Mutating a minibinder against a Mucilaginibacter response regulator receiver domain

The target is a response regulator receiver domain-containing protein from Mucilaginibacter.

Target sequence: MPTTILFIEDNTDIRENTTELLELEGYQVITADNGTDGISMAKLHHPNLIISDVVMRGMDGFEVFELLLLDHNTRDIPFIFTSAMSERSHMEKALSIGYCNYLVKPYDDKDLFLIIEKVLGFPR

Starting binder, 68 residues: SVEALIAQLIQAIMAARGNPPLADRVTAVFEKVIDARRAGKEEVSPELLRQVERVVREAQEYFARMNQ

A model of the two together, with the target as the first chain:
Amino acid sequence: MPTTILFIEDNTDIRENTTELLELEGYQVITADNGTDGISMAKLHHPNLIISDVVMRGMDGFEVFELLLLDHNTRDIPFIFTSAMSERSHMEKALSIGYCNYLVKPYDDKDLFLIIEKVLGFPR
Amino acid sequence: SVEALIAQLIQAIMAARGNPPLADRVTAVFEKVIDARRAGKEEVSPELLRQVERVVREAQEYFARMNQ
């Protein structure tokens, strides 16, 4: 079975382009354009990995992460945050909670694939 | 502070992977601290603090045993 990634991104162009990139690399991709739907998709589909924007309208990526940790069925799913460099305070917050899976926009395909492989347990 | 406790509890949840009963206990304490943050509290009760310290210690001891 292919590795399934849930991609939570409220920008339509980024969501569609990144989905295509991941699918070409061999991943199955499920998408959500907001945090609330992202949680629903995680509970319904049990993806192998979740990648989420930090800054989104309504529920932000940190709240998504915290809510998934509260549910025994989703708390073990690996999680990658993405955010723009201009949102440095969000990166510092992620580091302060001991979670180091963080990707800063803009990133190239190589950076995206490397962090996914790291988080999924493809050791070097 | 409440944020420091949240960071410790997230790390404890990660450390308790592979032991569902322990992870459930850590998560229950985590939810109480999240609720305190939502209520605007800067500190948790002494009783809740003791619960945090206990589950964090249990998670750390479990992780250490599994990596020997």
């Amino acid at each position: 079975m292919p590795t399934t990634i849930l991609f939570i991104e409220d920008n339509t162009d980024i969501r569609e382009n990144t989905t295509e990139l991941l699918e070409l690399e061999g991943y199955q991709v499920i998408t959500a354009d907001n945090g609330t739907d992202g949680i629903s998709m995680a509970k319904l589909h049990h993806p192998n990995l979740i990648i989420s924007d930090v800054v989104m309208r309504g529920m932000d990526g940190f709240e998504v992460f915290e809510l998934l940790l509260l549910d025994h069925n989703t708390r073990d799913i690996p999680f990658i945050f993405t955010s723009a460099m201009s949102e440095r305070s969000h990166m510092e917050k992620a580091l302060s909670i001991g979670y180091c899976n963080y990707l800063v926009k803009p990133y190239d395909d190589k950076d995206l694939f490397l962090i996914i492989e790291k988080v999924l347990g493809f050791p070097r | 502070s409440v944020e420091a406790l949240i960071a410790q509890l997230i790390q404890a949840i990660m450390a308790a992977r592979g032991n569902p009963p322990l992870a459930d206990r850590v998560t229950a304490v985590f939810e109480k601290v999240i609720d305190a943050r939502r209520a605007g509290k800067e500190e948790v009760s002494p009783e809740l603090l003791r619960q945090v310290e206990r589950v964090v210690r249990e998670a750390q001891e479990y992780f250490a045993r599994m990596n020997q």

All structures and binding outcomes here come from computation, and none is measured.

The first step is F30L, and this variant is predicted to hold the target about as strongly as the starting design. F30, in the binder's second helix, lies against target E66, L69 and L70. Leucine keeps only L70, which binder I34 now also reaches, while binder E3 comes near the like-charged target E66. The aromatic ring seems dispensable, but the starting design remains the current lead.

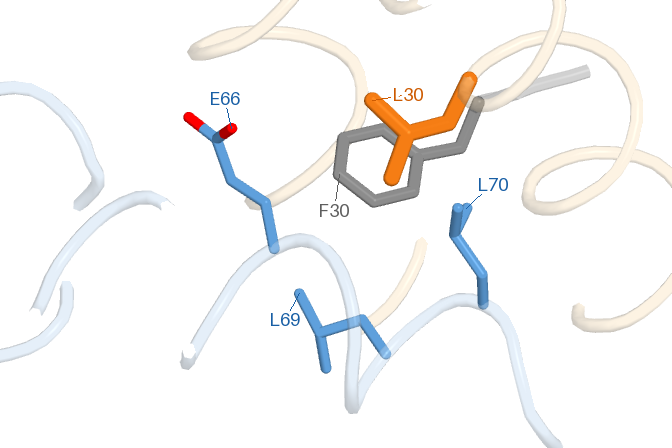
F30L beside target E66, L69 and L70, with the old side chain gray, the new one orange and target residues blue. The close-ups each come from a single predicted structure, whose polar contacts are dashed; a bond that most other predictions lack is treated as absent in the text.

Should P20E and F30I be made together, recognition of the target is expected to deteriorate. At the start of the second helix, E20 gains a hydrogen bond to target H72 and a salt bridge to R75, but sits near the target's acidic D76. I30 only grazes target L70. Either charge repulsion or lost packing could be responsible, and the pair is dropped.

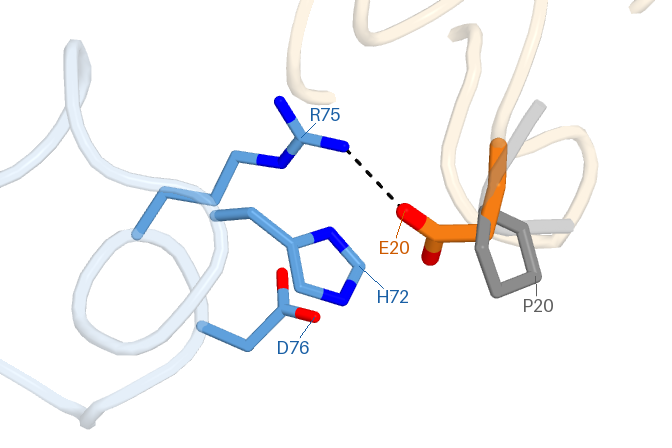
P20E with target H72, R75 and D76.

Next T27A is examined, and predicted binding is greatly enhanced. T27, in the second helix, touches target L70 and hydrogen-bonds to R75. Alanine gives up that bond but keeps L70, while binder A23 settles against R75 and I34 against L70. A smaller, nonpolar side chain may let the helix seat better. The T27A variant becomes the current lead.

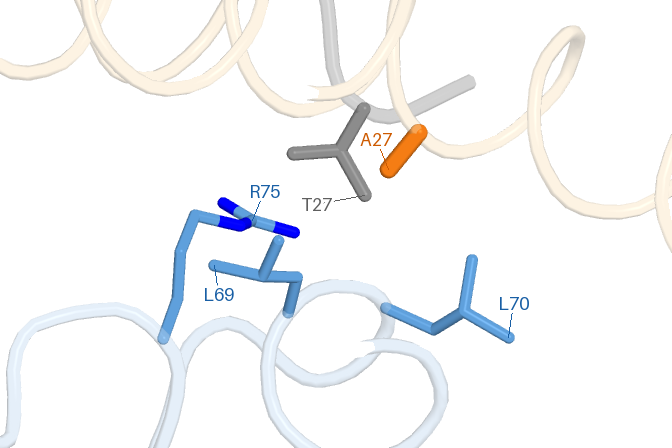
T27A with target L69, L70 and R75.

If the binder is given R37G, it will likely bind the target worse. R37, further along the second helix, forms a salt bridge with target E66, though it also lies near the positive K93. Glycine makes no lasting contact and tends to loosen helices. The salt bridge appears worth its unfavorable neighbor, and R37 stays.

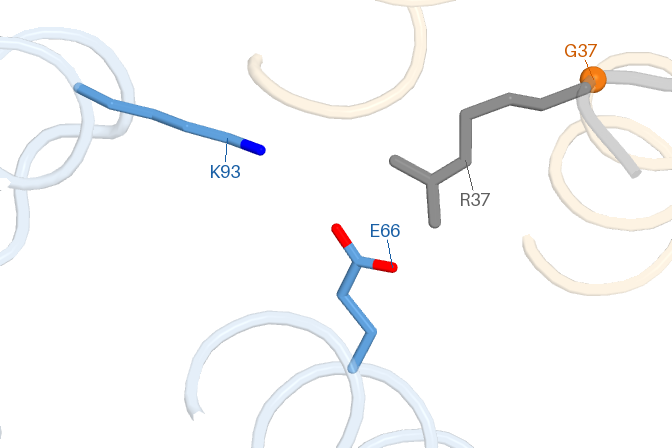
R37G with target E66 and K93.

The I10D variant is severely impaired in predicted binding. I10, in the first helix, rests on a hydrophobic patch formed by target F65, L69 and I97. With aspartate, the binder cannot be placed reliably on the target, probably because burying a charge there is costly. I10 is retained.

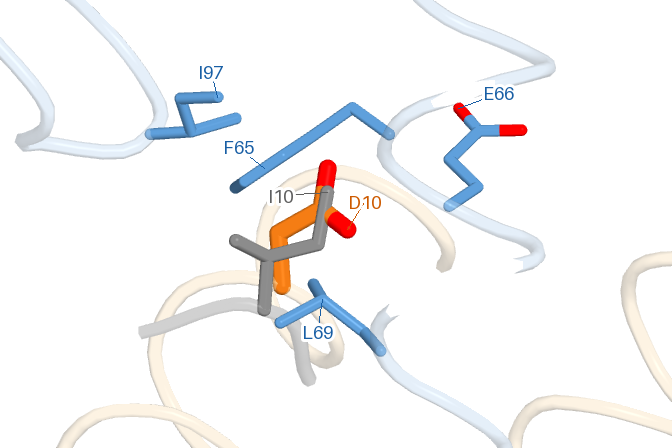
I10D with target F65, E66, L69 and I97.

With I13N, the computed affinity falls sharply. I13, one turn along, leans on target L69 and R75. Asparagine still touches L69 and hydrogen-bonds to its backbone, but loses R75. The new bond seems a poor substitute for nonpolar packing, and the lead is unchanged.

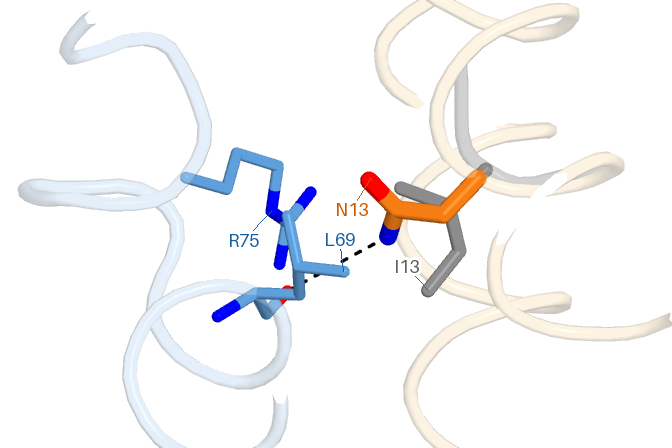
I13N with target L69 and R75.

In the variant carrying A23G and E31M, both in the second helix, the modelled association is far weaker than in the current lead. G23 all but loses alanine's contact with target R75. M31 touches target L70 as glutamate did, and binder Q11 gains a hydrogen bond to the backbone of target I97. Glycine may cost both packing and helix stability, but the mutations are not separated, and neither is kept.

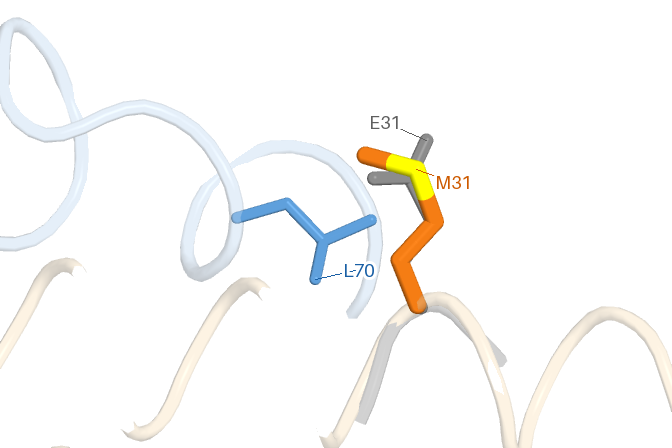
E31M with target L70.

Should Q11L and I13D be introduced into the first helix, predicted recognition deteriorates badly. In the lead, Q11 hydrogen-bonds to the backbone of target S96 and touches I97, while I13 covers L69 and R75. The variant has no dependable binding arrangement. Leucine's side chain cannot hydrogen-bond, and aspartate brings charge to where asparagine already fared poorly, so both may contribute. The pair is discarded.

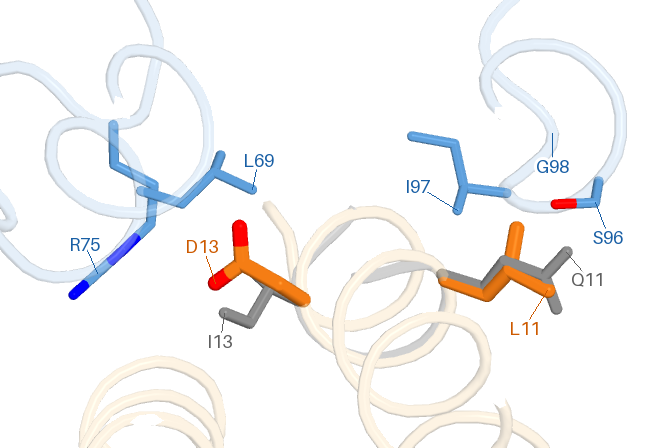
Q11L and I13D, laid onto the earlier design's pose, with target L69, R75, S96, I97 and G98.

Here A7L and F30W are examined, and computed binding is greatly diminished. L7, in the first helix, meets target I97 as alanine did, and W30 meets target E66, L69 and L70 as phenylalanine did. The contacts do not explain the loss, though two larger side chains could crowd the interface. Neither is carried forward.

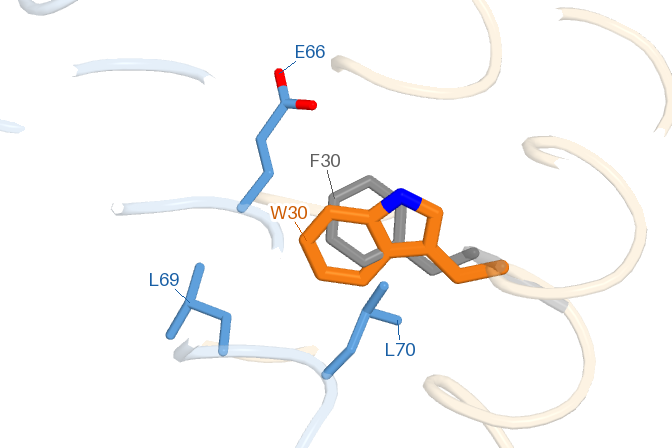
F30W with target E66, L69 and L70.

Given F30G, the binder is expected to bind worse. Glycine loses target E66 and L69 and scarcely reaches L70. Nearby, binder I6 and I10 pick up target E66, but I10 loses F65 and binder E31 loses L70. Since leucine was tolerated, position 30 seems to need enough side chain to cover L70. The lead stands.

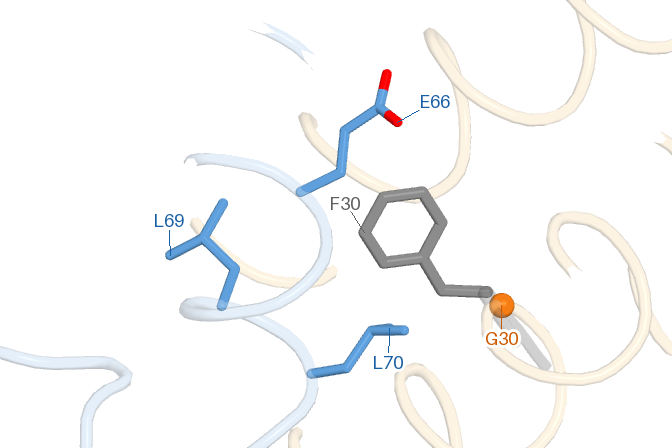
F30G with target E66, L69 and L70.

The variant with M14W and A27W is heavily impaired in modelled binding. In the lead, M14 of the first helix touches target Y99, and A27 sits against L70. With both tryptophans, no trustworthy complex emerges. A clash at 27 is plausible, given the benefit of shrinking that residue, but W14 may share the blame. Both are set aside.

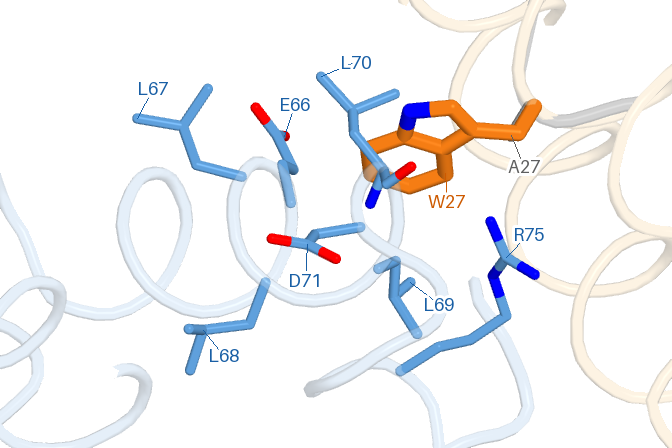
A27W, laid onto the earlier design's pose, with target E66, L69, L70, D71 and R75.

With D24S and E31F in the second helix, predicted affinity drops steeply. Serine cannot reproduce the salt bridge from D24 to target R75, and phenylalanine adds bulk where E31 meets target L70. The variant's placement is too uncertain to show which matters more, and D24 and E31 remain.

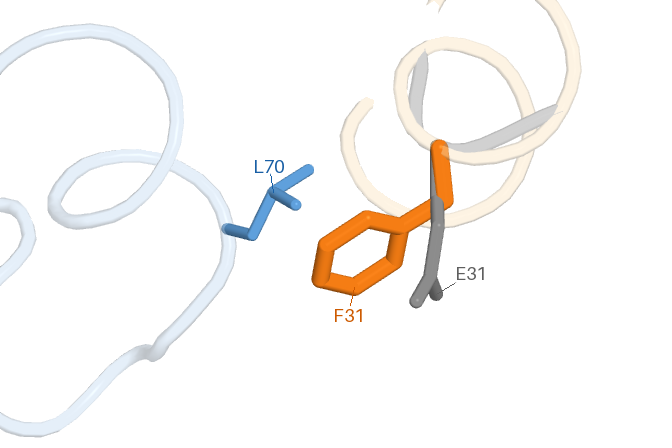
E31F, laid onto the earlier design's pose, with target L70.

In the variant combining Q11R and F30L, the predicted interaction is stronger than in the current lead. R11 preserves glutamine's hydrogen bond to the backbone of target S96 and its contact with I97. L30 again touches only target L70, while binder I6 gains E66 and I10 loses F65. These contacts offer no clear cause. F30L alone was neutral, which hints at arginine, but that test came before T27A. Both mutations enter the current lead.

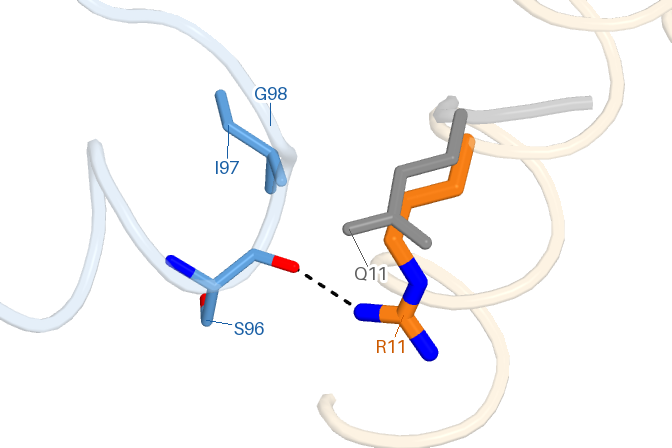
Q11R with target S96, I97 and G98.

Should P20E now be made alone, recognition is predicted to continue essentially unaltered. P20 has no persistent target contact, and glutamate adds only a touch on target H72, without its earlier salt bridge. This casts suspicion on F30I in the second step, although the background differs. P20 stays.

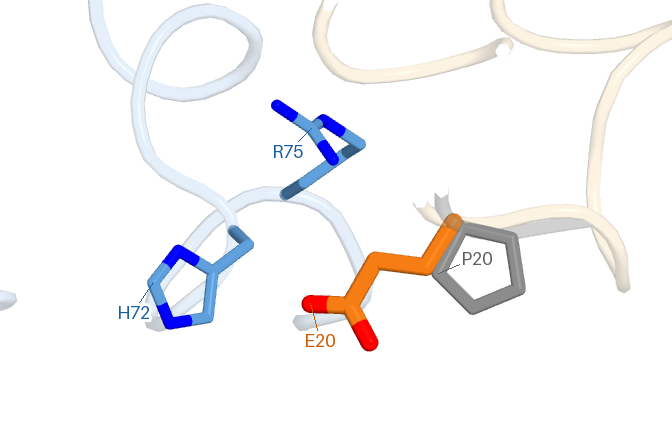
P20E with target H72 and R75.

This step examines I10T with K41E, and computed binding is diminished. T10 keeps target L69 and I97 and adds F65, but brings a hydroxyl into that hydrophobic patch. Binder position 41, in a loop, is clear of the target with either side chain. Threonine is the likelier cause, though the charge reversal could act indirectly. The lead is retained.

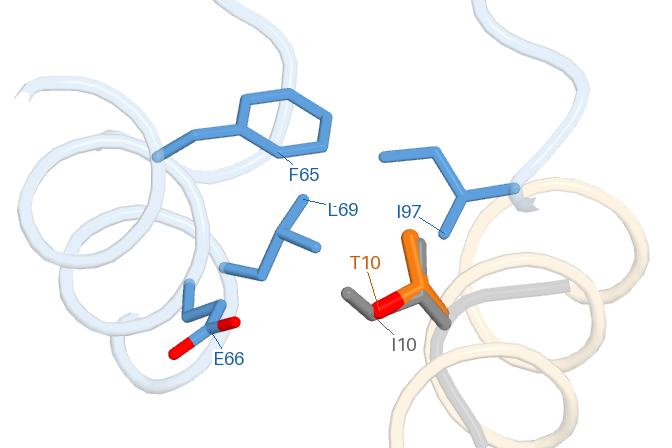
I10T with target F65, E66, L69 and I97.

If the binder receives I13V and P20E, it will likely bind much as before. Valine preserves the contacts with target L69 and R75, E20 touches H72, and binder R17 gains a hydrogen bond to the backbone of R75. As P20E alone was neutral, position 13 appears to accept a smaller side chain that stays nonpolar. Neither mutation is adopted.

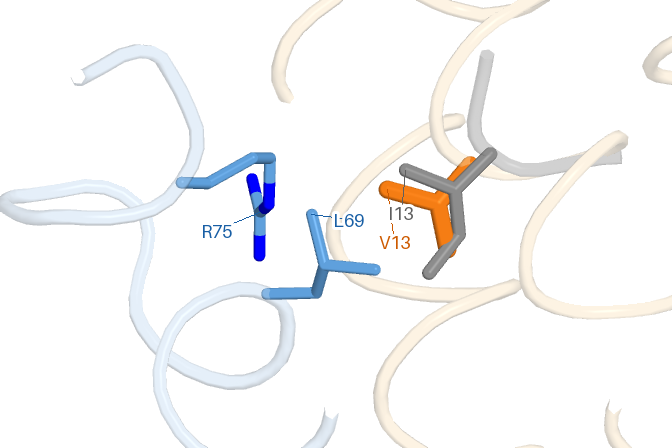
I13V with target L69 and R75.

The M14L and D24Y variant is strongly impaired in predicted binding. In the current lead, M14 spans target F65 and Y99, whereas leucine reaches only Y99. Y24 merely brushes target R75, where aspartate formed a salt bridge. Either loss could matter, and the pair is rejected.

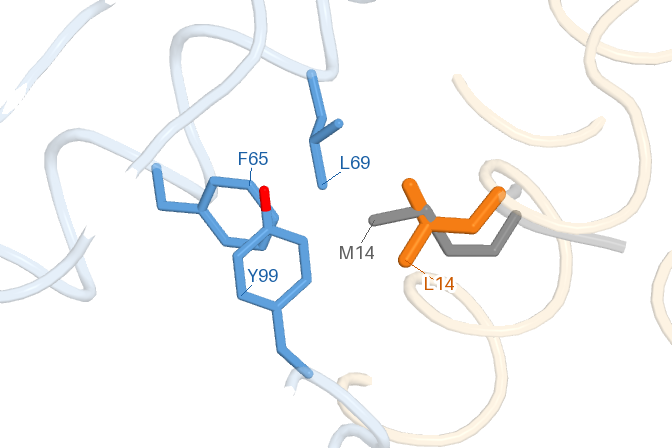
M14L with target F65, L69 and Y99.

With I10P, the modelled affinity falls a long way. Proline still touches target L69 and I97, but binder I6 loses target E66 and R11 loses its hydrogen bond to S96. Binder L30 gains E66 and E3 moves away from it, without making up the loss. Proline probably distorts the first helix, and I10 stays.

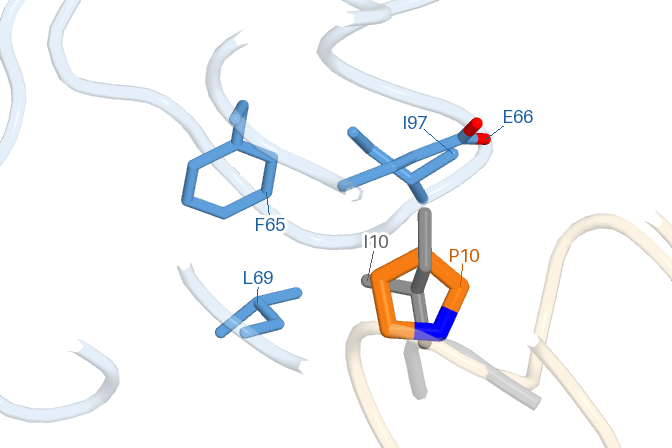
I10P with target F65, E66, L69 and I97.

The best design overall carries Q11R, T27A and F30L. It is predicted to bind far better than the start, and its interface is modelled with confidence.

Final binder: SVEALIAQLIRAIMAARGNPPLADRVAAVLEKVIDARRAGKEEVSPELLRQVERVVREAQEYFARMNQ

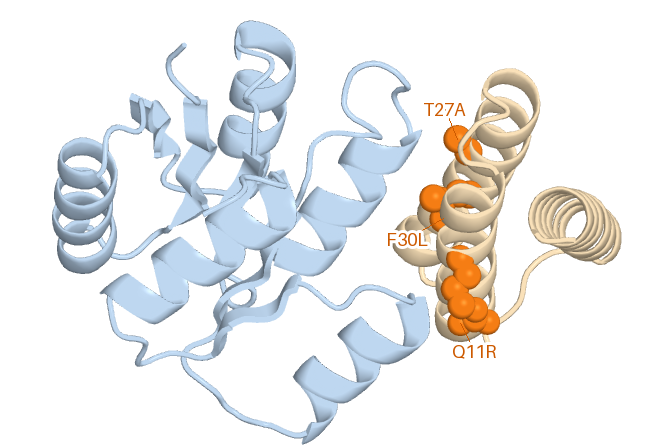
The final complex, with the target pale blue, the binder pale orange and the side chains that differ from the start as orange spheres.

For this target, the predictions favor two intact helices presenting compact nonpolar side chains to its F65, L69, L70, I97 and Y99. On the binder's first helix, that means isoleucine at 10, isoleucine or valine at 13, and probably methionine at 14. On the second, it means alanine at 27 and leucine or phenylalanine at 30, with A23 against target R75 and E31 and I34 beside target L70.

Around this core, the favored design has binder R11 hydrogen-bonded to the backbone of target S96, and salt bridges from binder R17, D24 and R37 to target D76, R75 and E66, respectively. Of those bridges, only the one from R37 is tested alone. The predictions argue against polar or charged residues at binder positions 10 and 13, proline at 10, and glycine at 30 or 37. Extra bulk at 7, 14, 27, 30 or 31 and replacement of D24 also look risky, though that evidence comes only from paired mutations.